The target is an Imm33-like domain-containing protein from Pseudoduganella armeniaca.

Target sequence: MQEIRCPFVACDLNMKVGIARNVREGARPIHGVRIVPDAAISGWFFWGGEEAPSDDPDFYLPLHGVHLYEWAPLVLPYLGLAPGWRFIVTEEYEDVYHGAGLD

Starting antibody Fv, numbered sequentially along each chain: VH: QVQLQESGPGLVAPSQSLSITCTVSGFSLTDYIVNWVRQPPGKGLEWLGMISTKGKAFYNSALKSRLSISKDNSKSQVFLKMNSLHTDDTARYYCARDIGGILDYWGQGTTLTVSS VL: DIVLTQSPASLSASVGETVTITCRASGNIDNRVAWYQQKQGKSPQLLVYYASFLADGVPSRFSGSGSGTQYSLKINSLQPDDFGSYYCQHSSFRSVTFGGGTKLEIK

This is the structural model for those sequences.
């Protein structure tokens, strides 16, 4: 769906993502940012809510992508977005865009 | 080519209802959010509402009791309805495409005059 | 909801001058701010997005800056075509907000 505007870059679900605790707690919206994948790291980072993510080094928890089915199923359709792409989603809202200058 | 074009009645009496259609081309309403924005003569821009790619409408809280936004993806049309018109609703009405929170393409706008 | 306070409301300047327009947000908006130009009788057009990036085709004499709650649009070497109105804007997942506008007039 979103691939019309973005090159597809596969995300192996055995790779790791960074995910803030509040995503599993049900915070909305869910934000996603993808940086360049490296080794076992998918490049994906997710956080919830309306505030900017924290600089705390423990803000993001490491998670294998396969667990996103349980933790944050709402993000699954977007995992193929290329590095530099971002999203903001809820059950009723979707915004997928290139984050030039936001990396 | 991305284009948006508004069409509406031009002149409407107070207490009546407004219907304006935004016809889009060059993009799909399943991929982009569309916003409605108005501008009274000589005044600034006022956001009215938007419709998400998933078909959910969001409204300016001050106006939401009078507004309804819907779309028909297959016709590439977005609809704005406003009830209980006042002379203060006299404005130019725009639709605009939204990506990443940015209104990158705007229609030419259509003028609504509310007058008895 | 975020409120954008734009200043000045109007401003007179001559061709060749440099002007700065400011936009203050009621809370931190993390550079999620855009600037639009509206010439007399025309639709708004995007100038700057995400605080500092120029839209395609916008001359480099336009620049945006800022962070947190304070943002600015600077226009160097004003040209006749630059006179009109300017608006800052912020969006969230549920709403869009514009500043009150700045009318830039020829002196």
């Amino acid at each position: 769906m979103q691939e019309i505007r973005c090159p597809f870059v596969a995300c192996d679900l055995n790779m790791k993502v960074g995910i803030a605790r509040n995503v599993r707690e049900g915070a909305r919206p869910i934000h996603g940012v993808r940086i360049v994948p490296d080794a076992a790291i998918s490049g994906w980072f997710f956080w919830g809510g309306e505030e900017a993510p924290s600089d705390d080094p423990d803000f993001y928890l490491p998670l294998h992508g396969v667990h996103l089915y349980e933790w944050a199923p709402l993000v699954l359709p977007y995992l193929g977005l290329a590095p530099g792409w971002r999203f903001i989603v809820t059950e009723e809202y979707e915004d997928v865009y290139h984050g030039a200058g936001l990396d | 080519q991305v284009q948006l074009q508004e069409s509406g009645p031009g002149l409407v009496a107070p207490s009546q209802s407004l219907s304006i259609t935004c016809t889009v081309s060059g993009f799909s309403l399943t991929d982009y959010i569309v916003n409605w924005v108005r501008q009274p003569p000589g005044k600034g821009l006022e956001w009215l509402g938007m419709i998400s790619t998933k078909g959910k409408a969001f409204y300016n809280s001050a106006l939401k009791s009078r507004l309804s936004i819907s779309k028909d993806n297959s016709k590439s049309q977005v609809f704005l309805k406003m009830n209980s018109l006042h002379t203060d609703d006299t404005a130019r009405y725009y639709c605009a495409r939204d990506i990443g929170g940015i209104l990158d393409y705007w229609g030419q706008g259509t003028t609504l005059t509310v007058s008895s | 909801d975020i409120v954008l306070t734009q200043s000045p409301a109007s401003l007179s300047a001559s061709v060749g001058e440099t002007v700065t327009i400011t936009c203050r947000a009621s809370g931190n908006i993390d550079n999620r701010v855009a600037w639009y130009q509206q010439k007399q009788g025309k639709s708004p057009q995007l100038l700057v997005y995400y605080a500092s990036f120029l839209a395609d085709g916008v001359p480099s004499r336009f620049s945006g800056s800022g962070s947190g709650t304070q943002y600015s649009l600077k226009i160097n070497s004003l040209q006749p075509d630059d006179f009109g109105s300017y608006y800052c804007q912020h969006s969230s997942f549920r709403s869009v907000t514009f500043g009150g506008g700045t009318k830039l007039e020829i002196k």

All structures and outcomes here are computed predictions, and none has been tested by experiment.

## Variant 1: VH 33 and 100

What happens with I to V at VH position 33 and G to D at VH position 100? The variant scores far below the starting design, which remains the working design. VH I33 rests against target Y93, and the backbone of VH G100, in CDR-H3, hydrogen bonds to target D95. The variant has no reliable pose. An aspartate beside D95 could be repelled, but the shorter side chain at 33 may also matter.

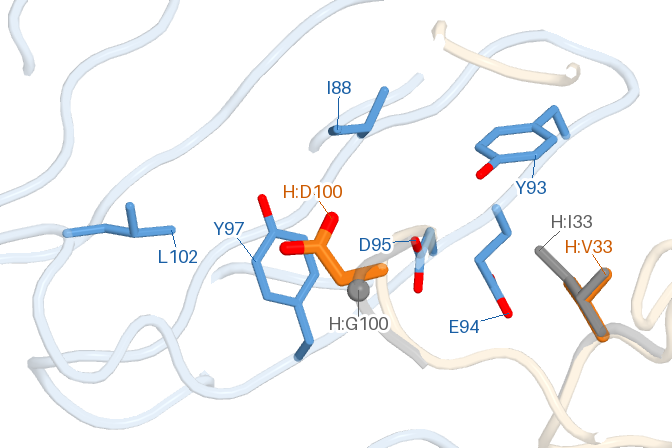
VH I33V and G100D laid onto the earlier pose near target Y93 and D95, with old side chains gray, new ones orange and target residues blue. These views use one predicted model apiece and draw its polar contacts as dashes; the text goes by what most predictions agree on, which may be fewer bonds.

## Variant 2: VH 99 and 100

How do I to R at VH position 99 and G to K at VH position 100 fare? They bring a large predicted loss. VH I99 packs against target Y97 beside the G100 backbone bond, and with both replaced the model cannot settle on a pose. Positive charge might seem suited to target D95, but this stretch may lack room for long side chains.

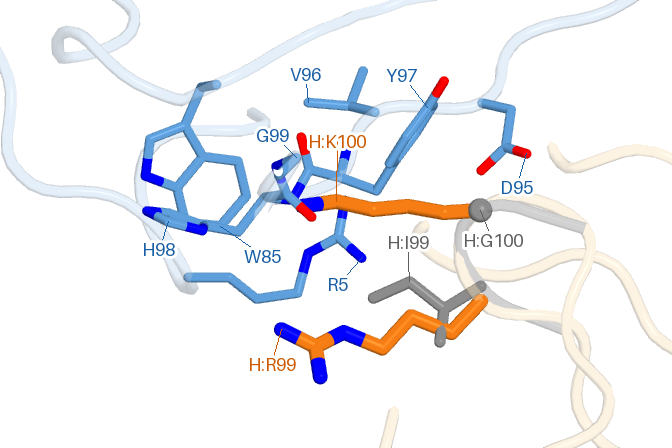
VH I99R and G100K laid onto the earlier pose near target D95 and Y97.

## Variant 3: VH 98

What does D to N at VH position 98 do? The modelled interface is essentially unchanged, and the working design keeps its aspartate. VH D98 sits close to the like charge of target D95. Asparagine removes that pairing but finds no lasting contact, suggesting that the repulsion costs little.

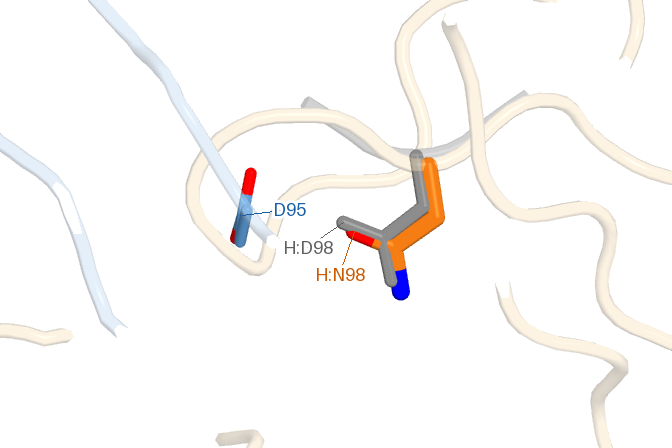
VH D98N with target D95.

## Variant 4: VH 31 and 104

What follows from D to S at VH position 31 and D to Y at VH position 104? The modelled interface improves, and this becomes the working design. In CDR-H1, D31 only grazes target I4 and R5, whereas serine hydrogen bonds to target E3. In CDR-H3, D104 has no stable contact, whereas tyrosine packs against target L102.

VH I99 also reaches that leucine, and VH R97 gains a hydrogen bond to its backbone and a salt bridge with target D103, while VL F53 loses target G101. Shedding negative charge and covering a hydrophobic residue both plausibly suit this acidic target, but the credit cannot be divided.

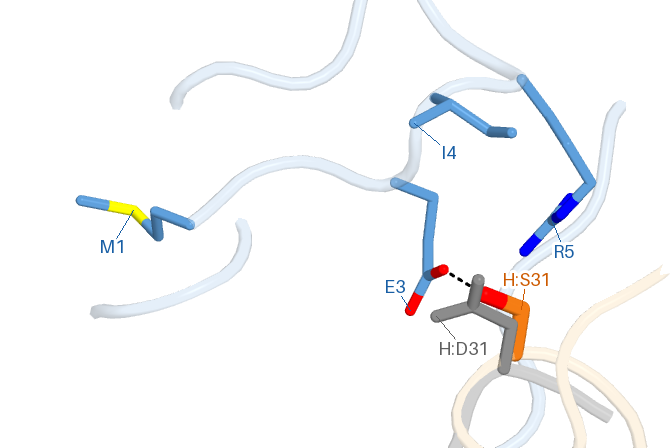
VH D31S with target E3, I4 and R5.

## Variant 5: VH 33 and 54

Where do I to R at VH position 33 and K to N at VH position 54 lead? This pair is expected to hurt badly and is dropped. VH I33 packs against target Y93, while VH K54, in CDR-H2, bonds to the backbone of target T90 and lies along E92, Y93 and E94. No dependable pose emerges. Arginine may crowd the tyrosine, and asparagine gives up lysine's reach and charge beside the glutamates.

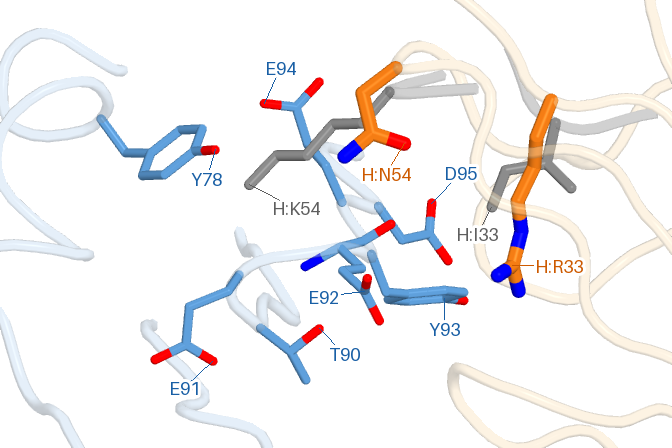
VH I33R and K54N laid onto the earlier pose near target T90, E92, Y93 and E94.

## Variant 6: VH 58 and VL 93

What is the effect of F to E at VH position 58 with F to H at VL position 93? The modelled interface deteriorates sharply, so both phenylalanines stay. Each touches target Y93, and VL F93, in CDR-L3, also meets target P29, E50 and T90. The variant's placement is uncertain. Polar replacements probably serve this packing poorly, although neither is tested alone.

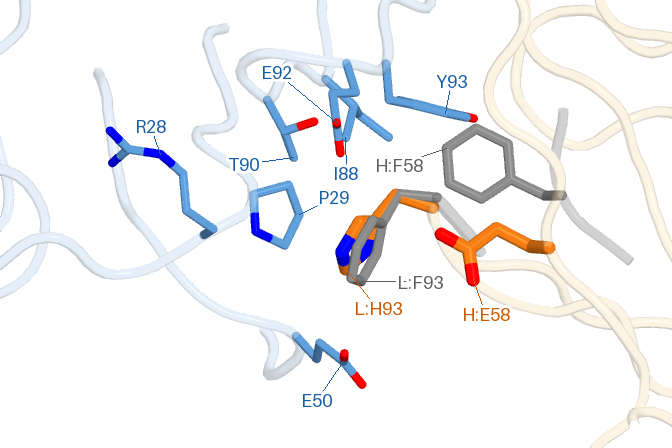
VH F58E and VL F93H near target P29, E50, T90 and Y93.

## Variant 7: VH 99 and 101

How does the design respond to I to V at VH position 99 and G to Y at VH position 101? It is predicted to bind more tightly, and both substitutions are carried forward. Valine keeps the contact with target Y97 and touches target G101 instead of L102. Tyrosine trades the glycine's backbone bond to target D95 for packing against target I88.

In CDR-L1, VL D30 gains a bond to the target A52 backbone, and VL R32 gains a backbone bond and a salt bridge with target E50. VH K54 loses its bond to target T90, and VH R97 its links to target L102 and D103. The new packing and VL contacts seem to outweigh those losses.

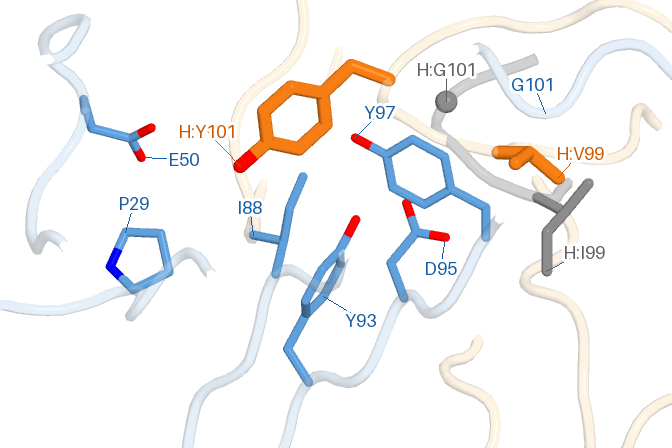
VH I99V and G101Y near target I88, D95, Y97 and G101.

## Variant 8: VH 101 and VL 50

What comes of Y to L at VH position 101 and Y to A at VL position 50? The variant scores below the working design. Leucine still packs against target I88. VL Y50, in CDR-L2, only brushes target Y97 and A100, and alanine makes no consistent contact. VL D30 also stops packing against target A52. Touching I88 is apparently not sufficient, or VL Y50 matters more than its light contacts suggest.

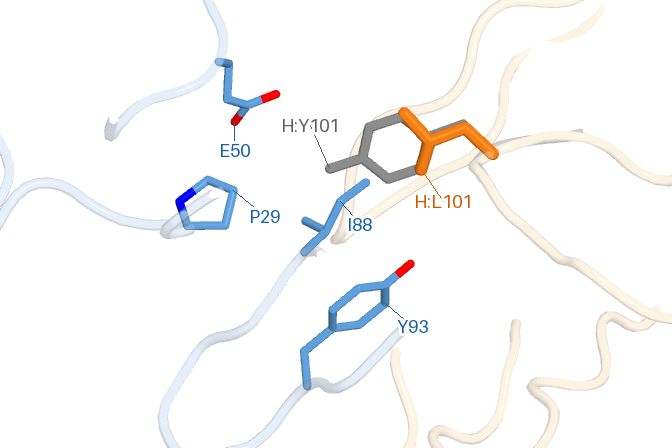
VH Y101L near target P29, E50, I88 and Y93.

## Variant 9: VH 31 and VL 30

What about S to D at VH position 31 and D to N at VL position 30? The result is a predicted loss, and neither is kept. VH S31 now lies against target R5, and the restored aspartate forms a salt bridge there. VL D30 packs against target A52 and bonds to its backbone, whereas asparagine shifts to the target E50 backbone and E51. Losing the A52 contact may be the cost, or the VH aspartate may be unfavorable despite its salt bridge.

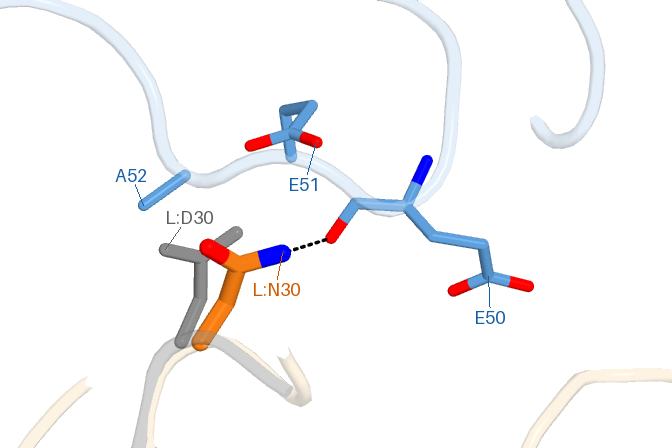
VL D30N with target E50, E51 and A52.

## Variant 10: VL 32

What does R to K at VL position 32 change? The variant scores about level with the working design, which keeps arginine. Lysine preserves the salt bridge and backbone bond with target E50, but loses the packing there and a hydrogen bond to target H31. Elsewhere, VH Y105 gains a bond to the target D103 backbone and VH Y32 leaves target R5. Either positive side chain appears adequate beside E50.

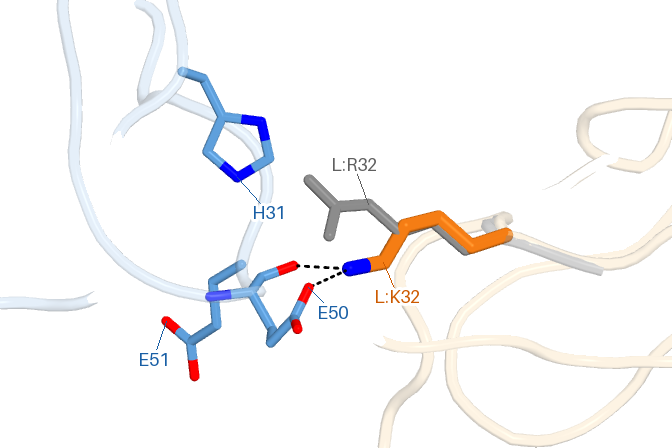
VL R32K with target H31, E50 and E51.

## Variant 11: VH 101 and VL 49

How do Y to W at VH position 101 and Y to T at VL position 49 turn out? The variant is predicted to bind far more weakly and is set aside. VH Y101 packs against target I88, and the framework residue VL Y49 covers target A100 and L102. The substitutions leave no trustworthy pose. Tryptophan may be too bulky, threonine too short, or both.

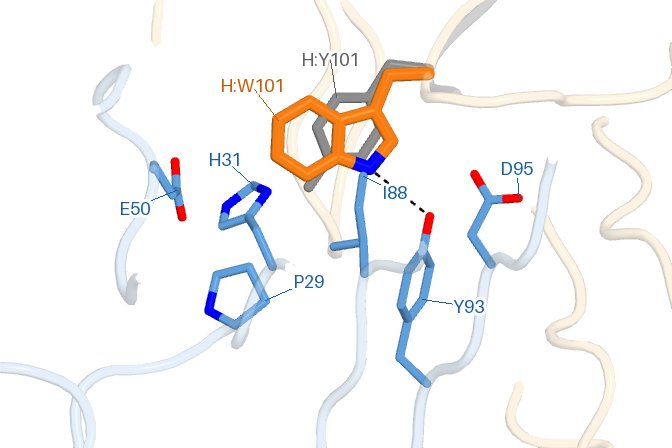
VH Y101W near target P29, E50, I88 and Y93.

## Variant 12: VH 33 and 101

What happens with I to P at VH position 33 and Y to F at VH position 101? The predicted loss is large, and the working design stands. VH I33 packs against target Y93 and D95, and VH Y101 against I88, but the variant cannot be placed with confidence. Proline could distort the backbone at the end of CDR-H1, so this does not show that the tyrosine's hydroxyl is essential.

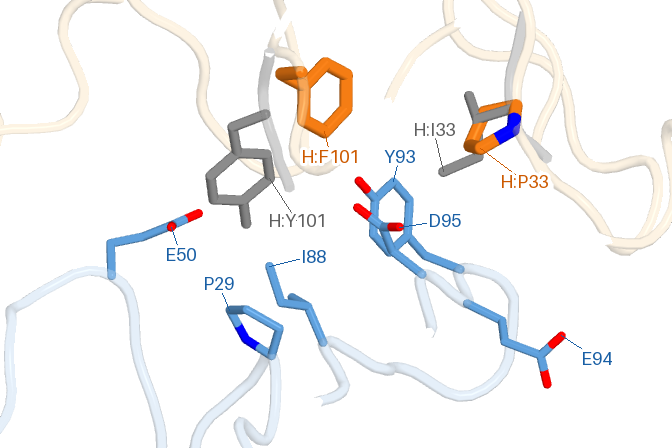
VH I33P and Y101F laid onto the earlier pose near target I88, Y93 and D95.

## Variant 13: VH 99 and 100

Where do V to G at VH position 99 and G to I at VH position 100 leave the design? The modelled interface deteriorates greatly, and both are discarded. VH V99 meets target Y97 and G101, and the VH G100 backbone bonds to target D95. No convincing pose remains. Acidic, basic and hydrophobic replacements at VH 100 have all accompanied large losses, suggesting a need for glycine's small size or flexibility, though each came with another substitution.

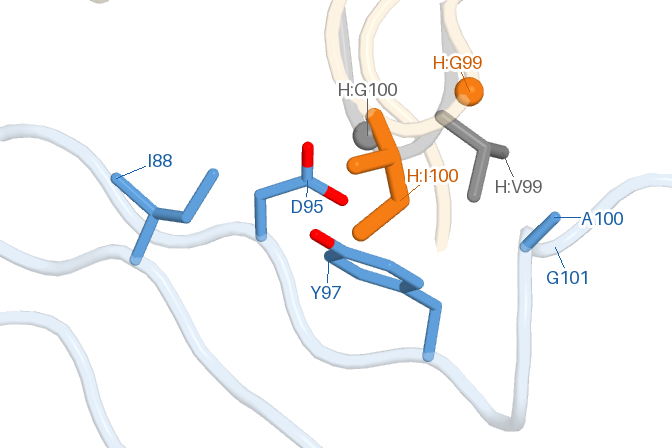
VH V99G and G100I laid onto the earlier pose near target D95, Y97 and G101.

## Variant 14: VH 52 and 54

What follows from S to N at VH position 52 and K to N at VH position 54? The variant scores far below the working design. Asparagine at 52 keeps serine's bond to the target E92 backbone. VH K54 packs against target E94, whereas its replacement only skims E92. VH M50 loses target Y93, while VH Y101 gains packing against target E50. As in variant 5, losing lysine beside the glutamates may be costly, though crowding at VH 52 could contribute.

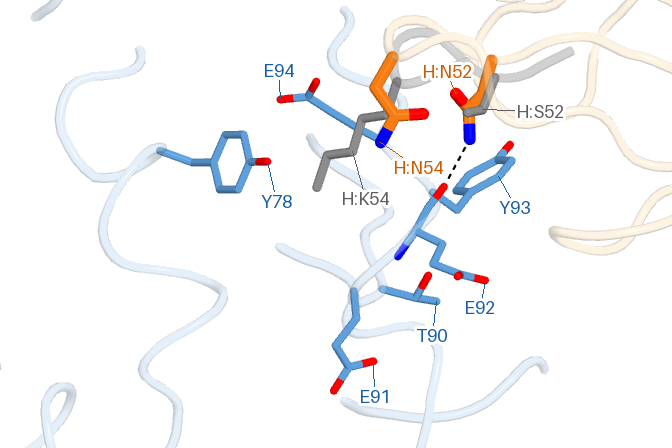
VH S52N and K54N near target E92, Y93 and E94.

## Variant 15: VH 102

What does I to L at VH position 102 do? It is expected to help, and the variant becomes the working design. Both side chains pack against target L102, and VL S92 gains a contact with target E50. The gain belongs to this substitution, but the contacts do not fully explain it. Leucine's different branching may let CDR-H3 sit more comfortably.

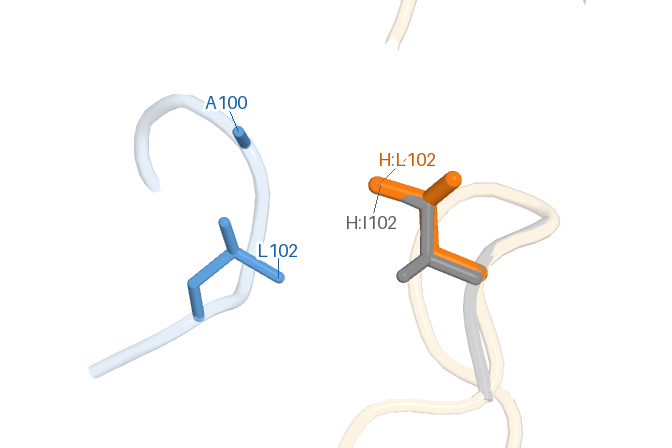
VH I102L with target A100 and L102.

## Variant 16: VH 99 and 104

How do V to S at VH position 99 and Y to S at VH position 104 fare? There is no clear predicted change, so the working design is retained. Serine at 99 gives up target Y97, keeps target G101 and hydrogen bonds to target D95. Serine at 104 only grazes target G101 and L102, losing the tyrosine's packing. New bonds run from VH K54, R97 and Y105 to the backbones of target T90, D103 and L102, respectively. These polar contacts may offset the lost packing.

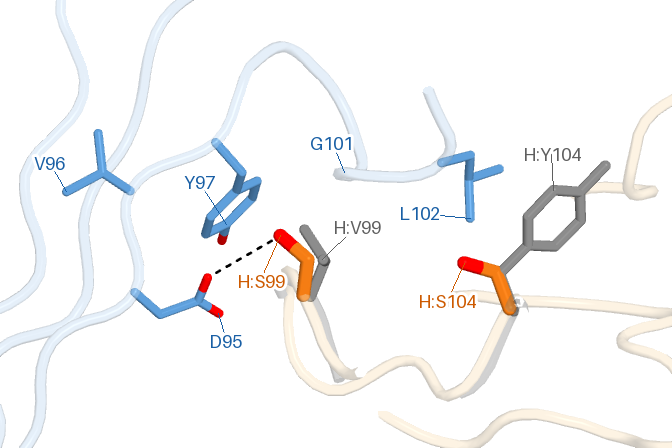
VH V99S and Y104S near target D95, Y97, G101 and L102.

## What the target wants

The best design is variant 15, which scores far above the start and has a confidently modelled interface. It carries the substitutions that give VH S31, V99, Y101, L102 and Y104.

Its sequence: VH: QVQLQESGPGLVAPSQSLSITCTVSGFSLTSYIVNWVRQPPGKGLEWLGMISTKGKAFYNSALKSRLSISKDNSKSQVFLKMNSLHTDDTARYYCARDVGYLLYYWGQGTTLTVSS VL: DIVLTQSPASLSASVGETVTITCRASGNIDNRVAWYQQKQGKSPQLLVYYASFLADGVPSRFSGSGSGTQYSLKINSLQPDDFGSYYCQHSSFRSVTFGGGTKLEIK

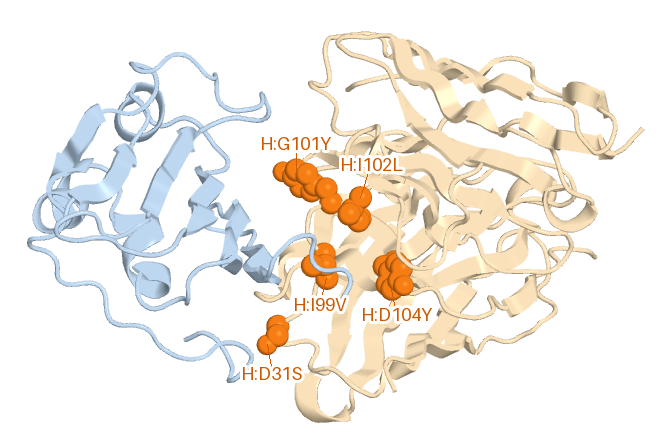
The whole final complex, with the target pale blue, the binder pale orange and side chains that differ from the start as orange spheres.

The predictions favor hydrophobic packing at three sites. Target Y93 is met by VH I33, VH M50 and VL F93. Target I88 is met by VH Y101, which also hydrogen bonds to target E50. Target L102 is surrounded by VH L102, VH Y104, VL L46 and VL Y49. Nearby, a compact side chain suits VH 99, and serines at VH 99 and 104 are tolerated together.

At the acidic sites, the predictions favor glycine at VH 100 with its backbone bonded to target D95, and arginine or lysine at VL 32 beside target E50. They also favor keeping VH S52, T53 and K54 along target E91 to E94, VL D30 against target A52, and serine at VH 31.

The changes to avoid are those that accompany predicted losses: replacing VH I33, G100, K54 or Y101, making VH F58 and VL F93 polar, and trimming VL Y49 or Y50. All were tested in pairs, so each individual warning is an inference.